# Binder edits against the PpiC domain of SurA

The target is the PpiC domain of the chaperone SurA from Albidiferax ferrireducens.

Target sequence: VTQSRARHILLRVSPQLTESAARDKLNEFKKRVAAGQADFAALARDHSQDGSAAQGGDLGWANPGMFVPEFEAVMNSLTPGQISEPLVSRFGVHLIQLME

Starting minibinder: MSARVRELWKRYWNEITGFFKENLPRFRKMKDSDVMREIRRFIRERGIAKTEEDEEELIESQIIYLAPYVPPQQ

A model of the two together, with the target as the first chain:
Amino acid sequence: VTQSRARHILLRVSPQLTESAARDKLNEFKKRVAAGQADFAALARDHSQDGSAAQGGDLGWANPGMFVPEFEAVMNSLTPGQISEPLVSRFGVHLIQLME
Amino acid sequence: MSARVRELWKRYWNEITGFFKENLPRFRKMKDSDVMREIRRFIRERGIAKTEEDEEELIESQIIYLAPYVPPQQ
Repeated sequence: VTQSRARHILLRVSPQLTESAARDKLNEFKKRVAAGQADFAALARDHSQDGSAAQGGDLGWANPGMFVPEFEAVMNSLTPGQISEPLVSRFGVHLIQLME
Repeated sequence: MSARVRELWKRYWNEITGFFKENLPRFRKMKDSDVMREIRRFIRERGIAKTEEDEEELIESQIIYLAPYVPPQQ
């Protein structure tokens, strides 16, 4: 596949939110979404600190090389519909879901 | 992210991401500093943000698209 469509939630690490706390929070989001008890897009709108937050975390269709290498590697490891483990990057912690 | 910048993303998402996607082949052949200059120019020329504070927040909230061109925080 030359293009992927994914969405994500980014929590930036800061004095107010540690990496560990961000990871725990995203794991909680993942569990609630997987159980049908939360909507991924709504969580992204409410909590994500990436520009895609207004779009429910939806990053649209993207070509290889548009994302940081560590994000792209995780995205490529997912199957459609799957939500990743929290991913730590130089910008914070991400929860990624592959759409297609 | 401020409510103002969130609204800017909602309004301009397609234009900003389209600019990045359209220019990615060219950006891959440029120095990181030159790429950042182009992105800032695009935002400024379009008048997307009214203040430097909003402009900077908008750029910082483009982390997933800008990451190869932004120095690590550490």

All structures and binding effects described here are computed predictions, not laboratory measurements.

## Step 1: tryptophan 9 to phenylalanine, lysine 21 to glutamate, leucine 24 to asparagine, valine 70 to glutamate

With these four binder edits, computed binding falls far below that of the starting design, which is kept. Originally, Trp9 rests on the target's Gly51, Lys21 and Leu24 on its Met66, and Val70 on its Phe91. The variant cannot be placed reliably. Bringing polar or charged groups to nonpolar methionine and phenylalanine surfaces is a plausible cost, although no edit can be singled out.

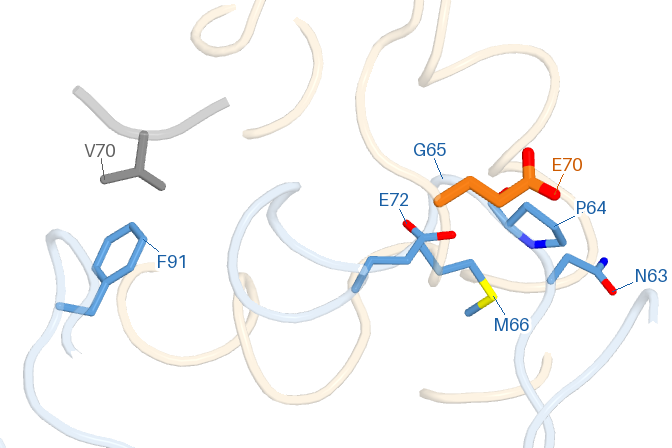
Valine 70 to glutamate is laid onto the earlier pose near target Met66, Glu72 and Phe91, with the old side chain gray, the new one orange and target residues blue. Dashes in these pictures mark polar contacts in a single prediction; a bond that most other predictions lack is treated as absent in the text.

## Step 2: glutamine 62 to tyrosine

Computed binding stays about level, so the starting design remains. Gln62, in the binder's third helix, only grazes the target's Asp50, and tyrosine finds no lasting partner. Elsewhere, binder Phe20 and Tyr69 reach target Met66, and Tyr69 hydrogen-bonds to the backbone of target Leu59, without a net predicted benefit.

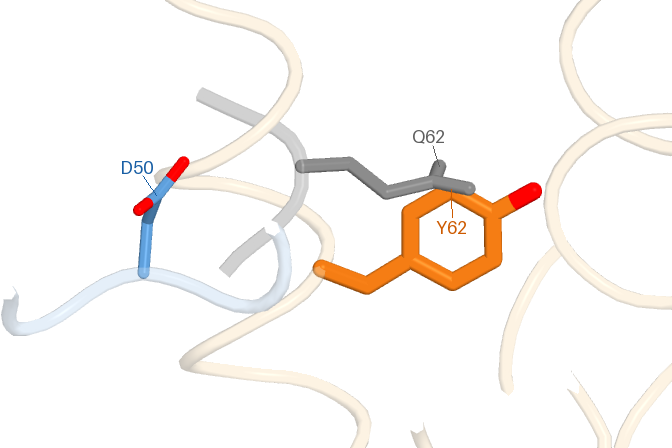
Glutamine 62 to tyrosine is shown beside target Asp50.

## Step 3: arginine 6 to tryptophan

The calculation disfavors this edit, and it is dropped. Arg6, in the binder's first helix, hydrogen-bonds to the backbone of the target's Arg45. With tryptophan there, the binder's placement becomes uncertain. This design may depend on that bond, which a rigid ring system would struggle to make with the reach of arginine.

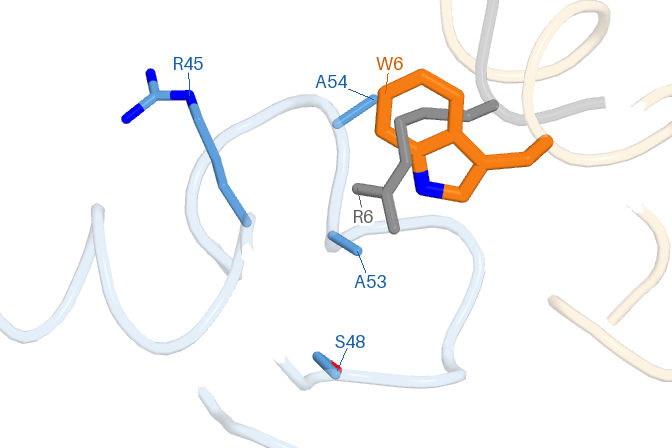
Arginine 6 to tryptophan is shown with target Arg45, Ser48, Ala53 and Ala54.

## Step 4: tryptophan 9 to phenylalanine, isoleucine 63 to leucine, isoleucine 64 to methionine, tyrosine 65 to phenylalanine

Computed binding goes up, and this variant becomes the best design so far. Phe9 keeps the contact with target Gly51, while Leu63 stays on target Phe91 but leaves Arg12. Where Ile64 touched the target's Asp50, Phe67 and Phe71, Met64 lies against Leu10, Arg12, Asp50 and Phe91.

Tyr65 had touched target Met66 and hydrogen-bonded to the Leu59 backbone. Phe65, lacking the hydroxyl, sits against the target's Asp50, Gly51, Ser52 and Trp61 instead. Binder Tyr69 now meets Met66, and Arg6 meets target Ala54. The third helix seems to have resettled, perhaps helped by methionine's flexibility, but the credit belongs to the set.

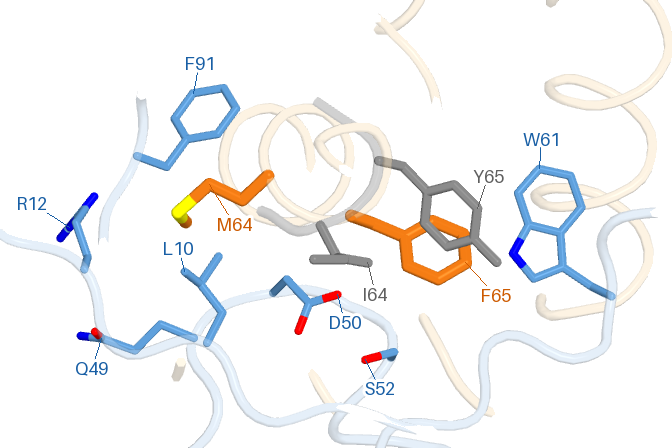
Isoleucine 64 to methionine and tyrosine 65 to phenylalanine are shown near target Leu10, Arg12, Asp50, Trp61 and Phe91, with the old binder laid onto the new pose.

## Step 5: serine 61 to glycine

The calculation favors glycine, which is carried forward. Both residues make the same backbone-to-backbone hydrogen bond from the third helix to the target's Gly51, so removing the side chain may simply ease a close approach. Binder Trp13 gains contact with Gly51, while binder Met1, Arg6 and Thr17 lose their packing against target Gly51, Ala54 and Trp61, respectively.

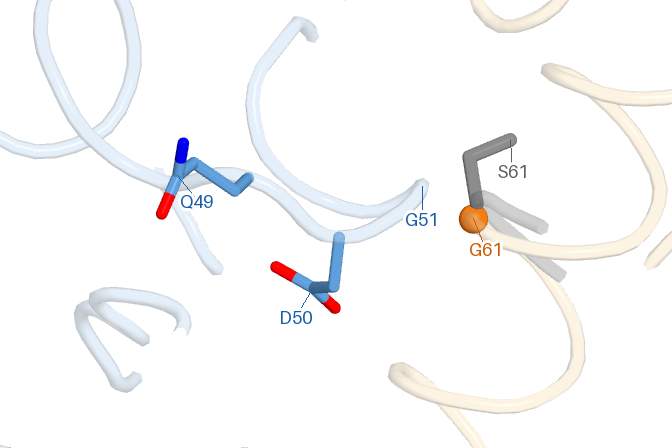
Serine 61 to glycine is shown beside target Gln49, Asp50 and Gly51.

## Step 6: valine 35 to isoleucine

Computed binding rises, and Ile35 joins the best design so far. Neither side chain at this second-helix position touches the target consistently, and binder Arg28 loses its contact with target Met66. The contacts do not explain the gain; better packing within the binder is one possibility.

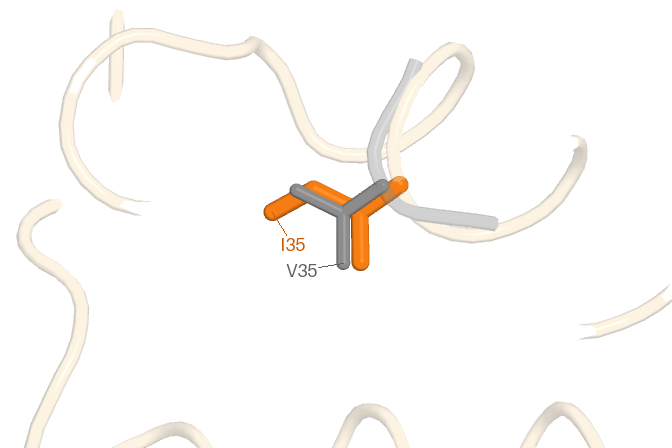
Valine 35 to isoleucine is shown, with no target residue close enough to draw.

## Step 7: proline 72 to glutamate

This edit is favored by the calculation and retained. In the binder's tail, Pro72 lies against the target's Arg90, and Glu72 does likewise. A negative side chain near arginine could offer electrostatic attraction, although no salt bridge appears between them. Binder Arg28 also returns to target Met66.

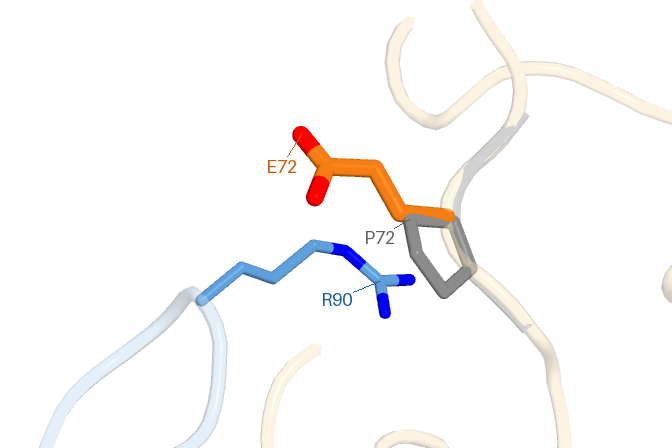
Proline 72 to glutamate is shown next to target Arg90.

## Step 8: arginine 6 to phenylalanine

Computed binding drops sharply, and the edit is discarded. Phenylalanine cannot supply Arg6's hydrogen bond to the backbone of target Arg45, and no dependable pose emerges. As with tryptophan, the ring apparently fails to compensate in the binder as it stands.

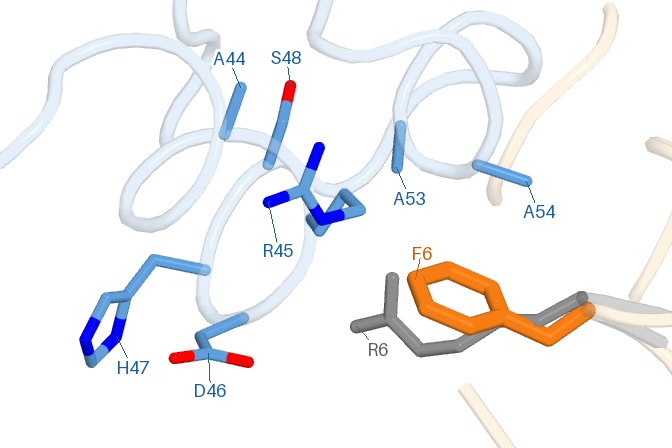
Arginine 6 to phenylalanine is laid onto the earlier pose near target Arg45, Ser48, Ala53 and Ala54.

## Step 9: phenylalanine 65 to lysine

The calculation strongly disfavors lysine, so Phe65 stays. In the best design so far, its ring nestles among the target's Asp50, Ser52, Leu59 and Trp61. The lysine variant has no well-defined position on the target. Although Asp50 might seem an inviting partner for a positive charge, the site probably needs a broad nonpolar face, and burying a charge is costly.

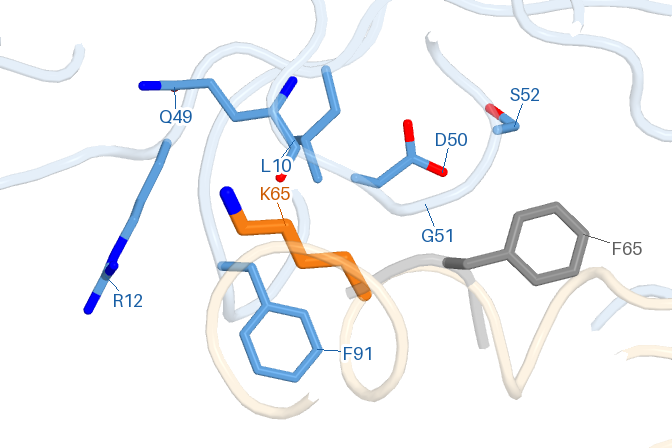
Phenylalanine 65 to lysine is laid onto the earlier pose near target Asp50, Gly51 and Ser52.

## Step 10: arginine 6 to phenylalanine, glutamine 62 to serine, tyrosine 69 to phenylalanine

Together these edits raise computed binding, giving a new best design so far. Phe6 trades the backbone hydrogen bond for packing against the target's Arg45, Ala53 and Ala54, and binder Lys10 also reaches Ala54. Ser62, like the glutamine before it, has no stable target partner. Tyr69 had hydrogen-bonded to the target's Leu59 backbone and Trp61 while touching Trp61 and Phe67. Phe69 gives up those bonds and rests on Leu59 and Phe67, a nonpolar pair well matched to a plain ring.

Phe6 alone was strongly disfavored in step 8, so its effect appears to depend on one or both accompanying edits.

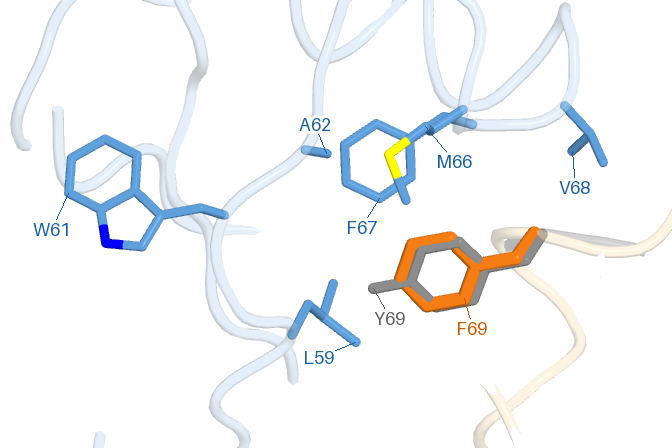
Tyrosine 69 to phenylalanine is shown among target Leu59, Trp61, Met66 and Phe67.

## Step 11: phenylalanine 6 to arginine, proline 68 to leucine, phenylalanine 69 to arginine

Computed binding goes down, and none of these edits is kept. Arg6 replaces the ring's packing with hydrogen bonds to the backbone of target Arg45 and Ser48. Leu68 preserves proline's contacts with target Phe67 and Phe71 and its backbone bond to Val68, adding Leu59 and His94. Arg69 still touches Phe67 but now hydrogen-bonds to the Leu59 backbone. Meanwhile, binder Val70 loses its backbone bond to target Arg90. The new contacts may not repay the loss of that bond and the aromatic packing.

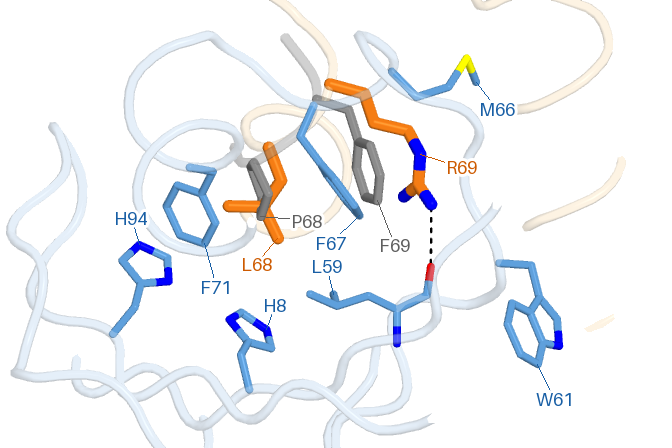
Proline 68 to leucine and phenylalanine 69 to arginine are shown near target Leu59, Phe67, Phe71 and His94.

## Step 12: leucine 63 to tyrosine

Tyrosine is heavily disfavored by the calculation and is not adopted. It contacts the target's Phe91 just as leucine does, while binder Lys10 slips off target Ala54. The larger ring may disturb how the binder sits, though the contacts change little for so large an effect.

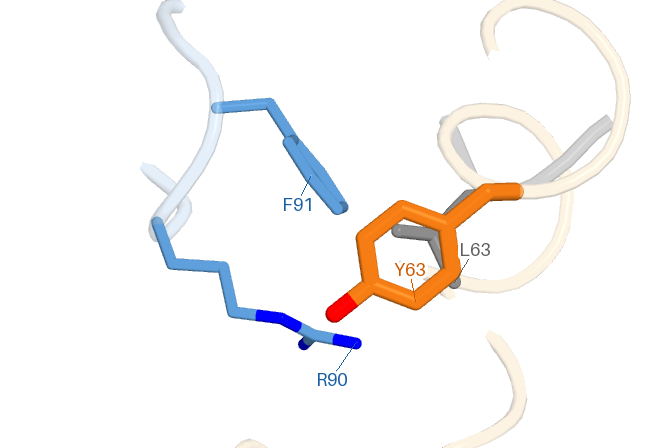
Leucine 63 to tyrosine is shown with target Arg90 and Phe91.

## Step 13: leucine 63 to phenylalanine

Computed binding again falls steeply, and Leu63 remains. Phenylalanine also touches target Phe91, so the contacts offer no explanation. Since this ring has no hydroxyl, the comparison with tyrosine suggests a problem of size or shape.

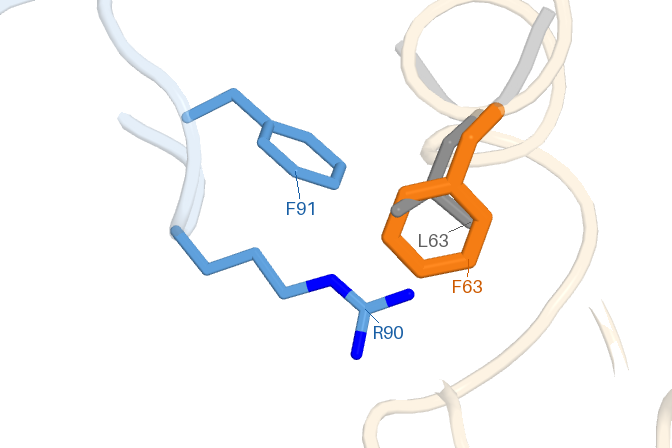
Leucine 63 to phenylalanine is shown with target Arg90 and Phe91.

## Step 14: methionine 1 to phenylalanine, arginine 28 to glutamate, leucine 63 to valine

The calculation strongly disfavors this combination, which is set aside. Met1 only brushed the target, whereas Phe1 lies against its Gln49, Asp50 and Gly51. Glu28 cannot donate Arg28's hydrogen bond to the backbone of target Met66, and Val63 stays on target Phe91.

The pose shifts: binder Lys21 and Leu24 reach Met66, and Lys21 bonds to the backbone of target Trp61. Binder Lys10, Met64 and Phe65 part from target Ala54, Arg12 and Asp50, respectively. Peripheral gains seem to come at the expense of the central fit.

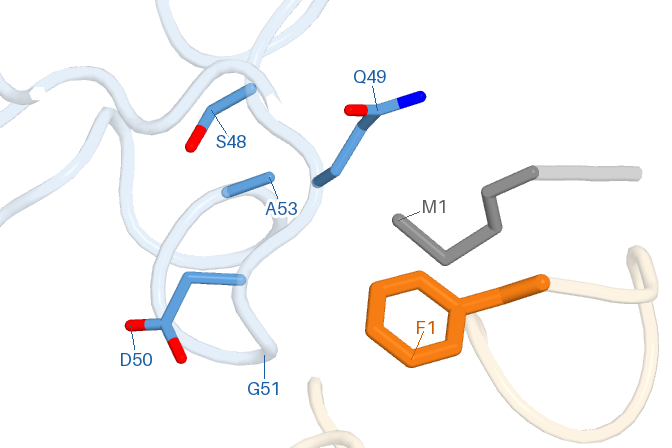
Methionine 1 to phenylalanine is shown near target Gln49, Asp50 and Gly51.

## Step 15: phenylalanine 6 to tyrosine, lysine 10 to arginine, leucine 63 to arginine, valine 70 to alanine

A large drop in computed binding follows, leaving the best design so far unchanged. Tyr6 keeps phenylalanine's partners, and Arg10 exchanges packing on target Ala54 for a backbone hydrogen bond with Gln55. Arg63 still touches target Phe91 but brings a positive charge close to target Arg12. Ala70 lacks valine's backbone bond to target Arg90 and merely skims Val68. Charge repulsion and the looser tail are plausible causes, apparently not offset by new contacts with the target's Trp61 and Gly65.

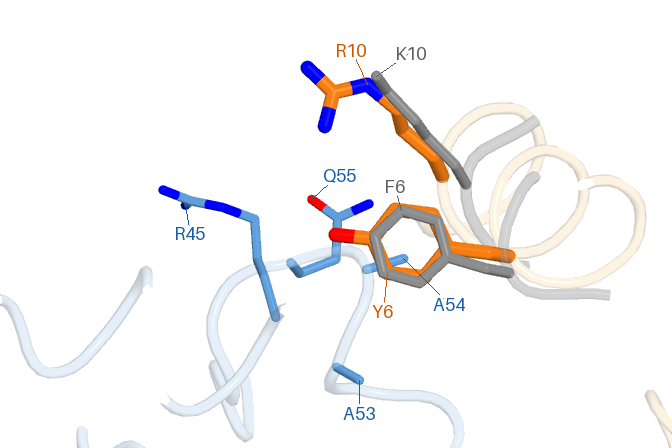
Phenylalanine 6 to tyrosine and lysine 10 to arginine are shown with target Arg45, Ala53, Ala54 and Gln55.

## Step 16: phenylalanine 9 to proline, lysine 10 to arginine, glutamate 60 to arginine, glutamate 72 to methionine

Computed binding goes down by a wide margin, and the edits are dropped. Pro9 loses the contact with target Gly51, and Arg10 moves from target Ala54 to a hydrogen bond with Gln55. Arg60 forfeits glutamate's salt bridge to target Arg12. Met72 stays on target Arg90 and adds Phe91.

Binder Phe6 loses its packing, while Lys21 and Leu24 find contacts around the target's Leu59, Trp61 and Met66. Proline may distort the first helix, and the charge reversal probably adds to the cost, but these effects cannot be separated.

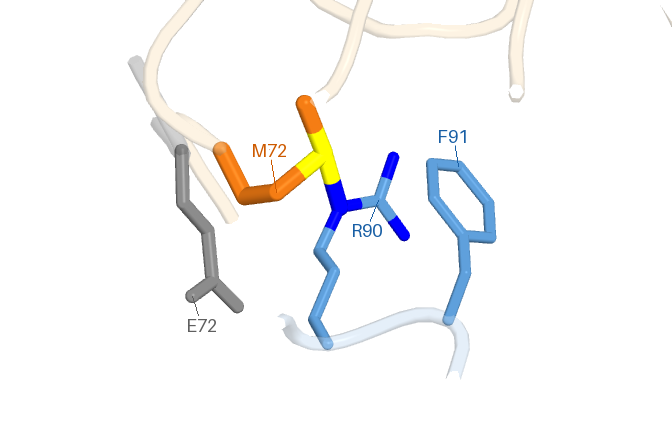
Glutamate 72 to methionine is shown beside target Arg90 and Phe91.

## The best design

The design from step 10 is the best overall, combining the edits of steps 4, 5, 6, 7 and 10. Its computed binding is far above that of the start, and its interface is predicted with confidence.

Final sequence: MSARVFELFKRYWNEITGFFKENLPRFRKMKDSDIMREIRRFIRERGIAKTEEDEEELIEGSLMFLAPFVPEQQ

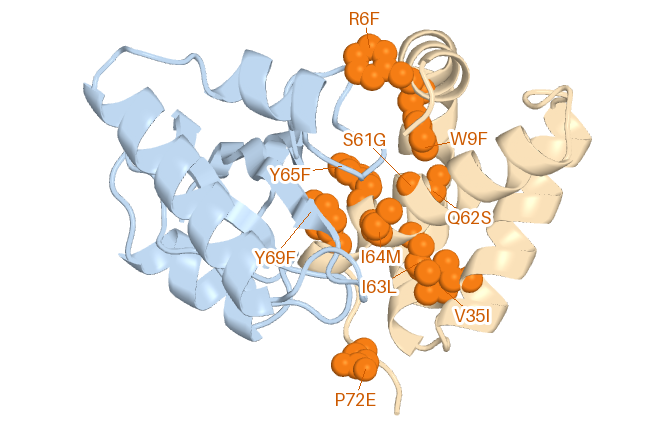
The final complex is shown with the target pale blue, the binder pale orange and side chains that differ from the start as orange spheres.

## What the predictions favor for this target

The predictions favor a largely nonpolar third helix. Binder Leu63, Met64 and Ala67 cover the target's Phe91, with flexible Met64 also reaching Leu10 and Arg12. The rings of binder Phe65 and Phe69 share target Leu59, and Pro68 meets target Phe67 and Phe71. From the first helix, aromatic Phe9 and Trp13 cover target Gly51. Phe6 suits the patch around target Ala53 and Ala54, but is favored only alongside the edits at binder positions 62 and 69.

Polar contacts frame this packing. Binder Gly61, Pro68 and Val70 use their backbones to bond with target Gly51, Val68 and Arg90, and glycine is preferred to serine at 61. Binder Arg28 bonds to the backbone of target Met66. Acidic side chains suit the target's arginines: Glu60 pairs with Arg12, and Asp32 with Arg90, beside which Glu72 also lies.

The clearest things to avoid are an aromatic ring at binder position 63 and lysine at 65. Positive charges at 60 or 63, loss of Arg28 and proline in the first helix are also suspect, though each appears only in combination with other edits.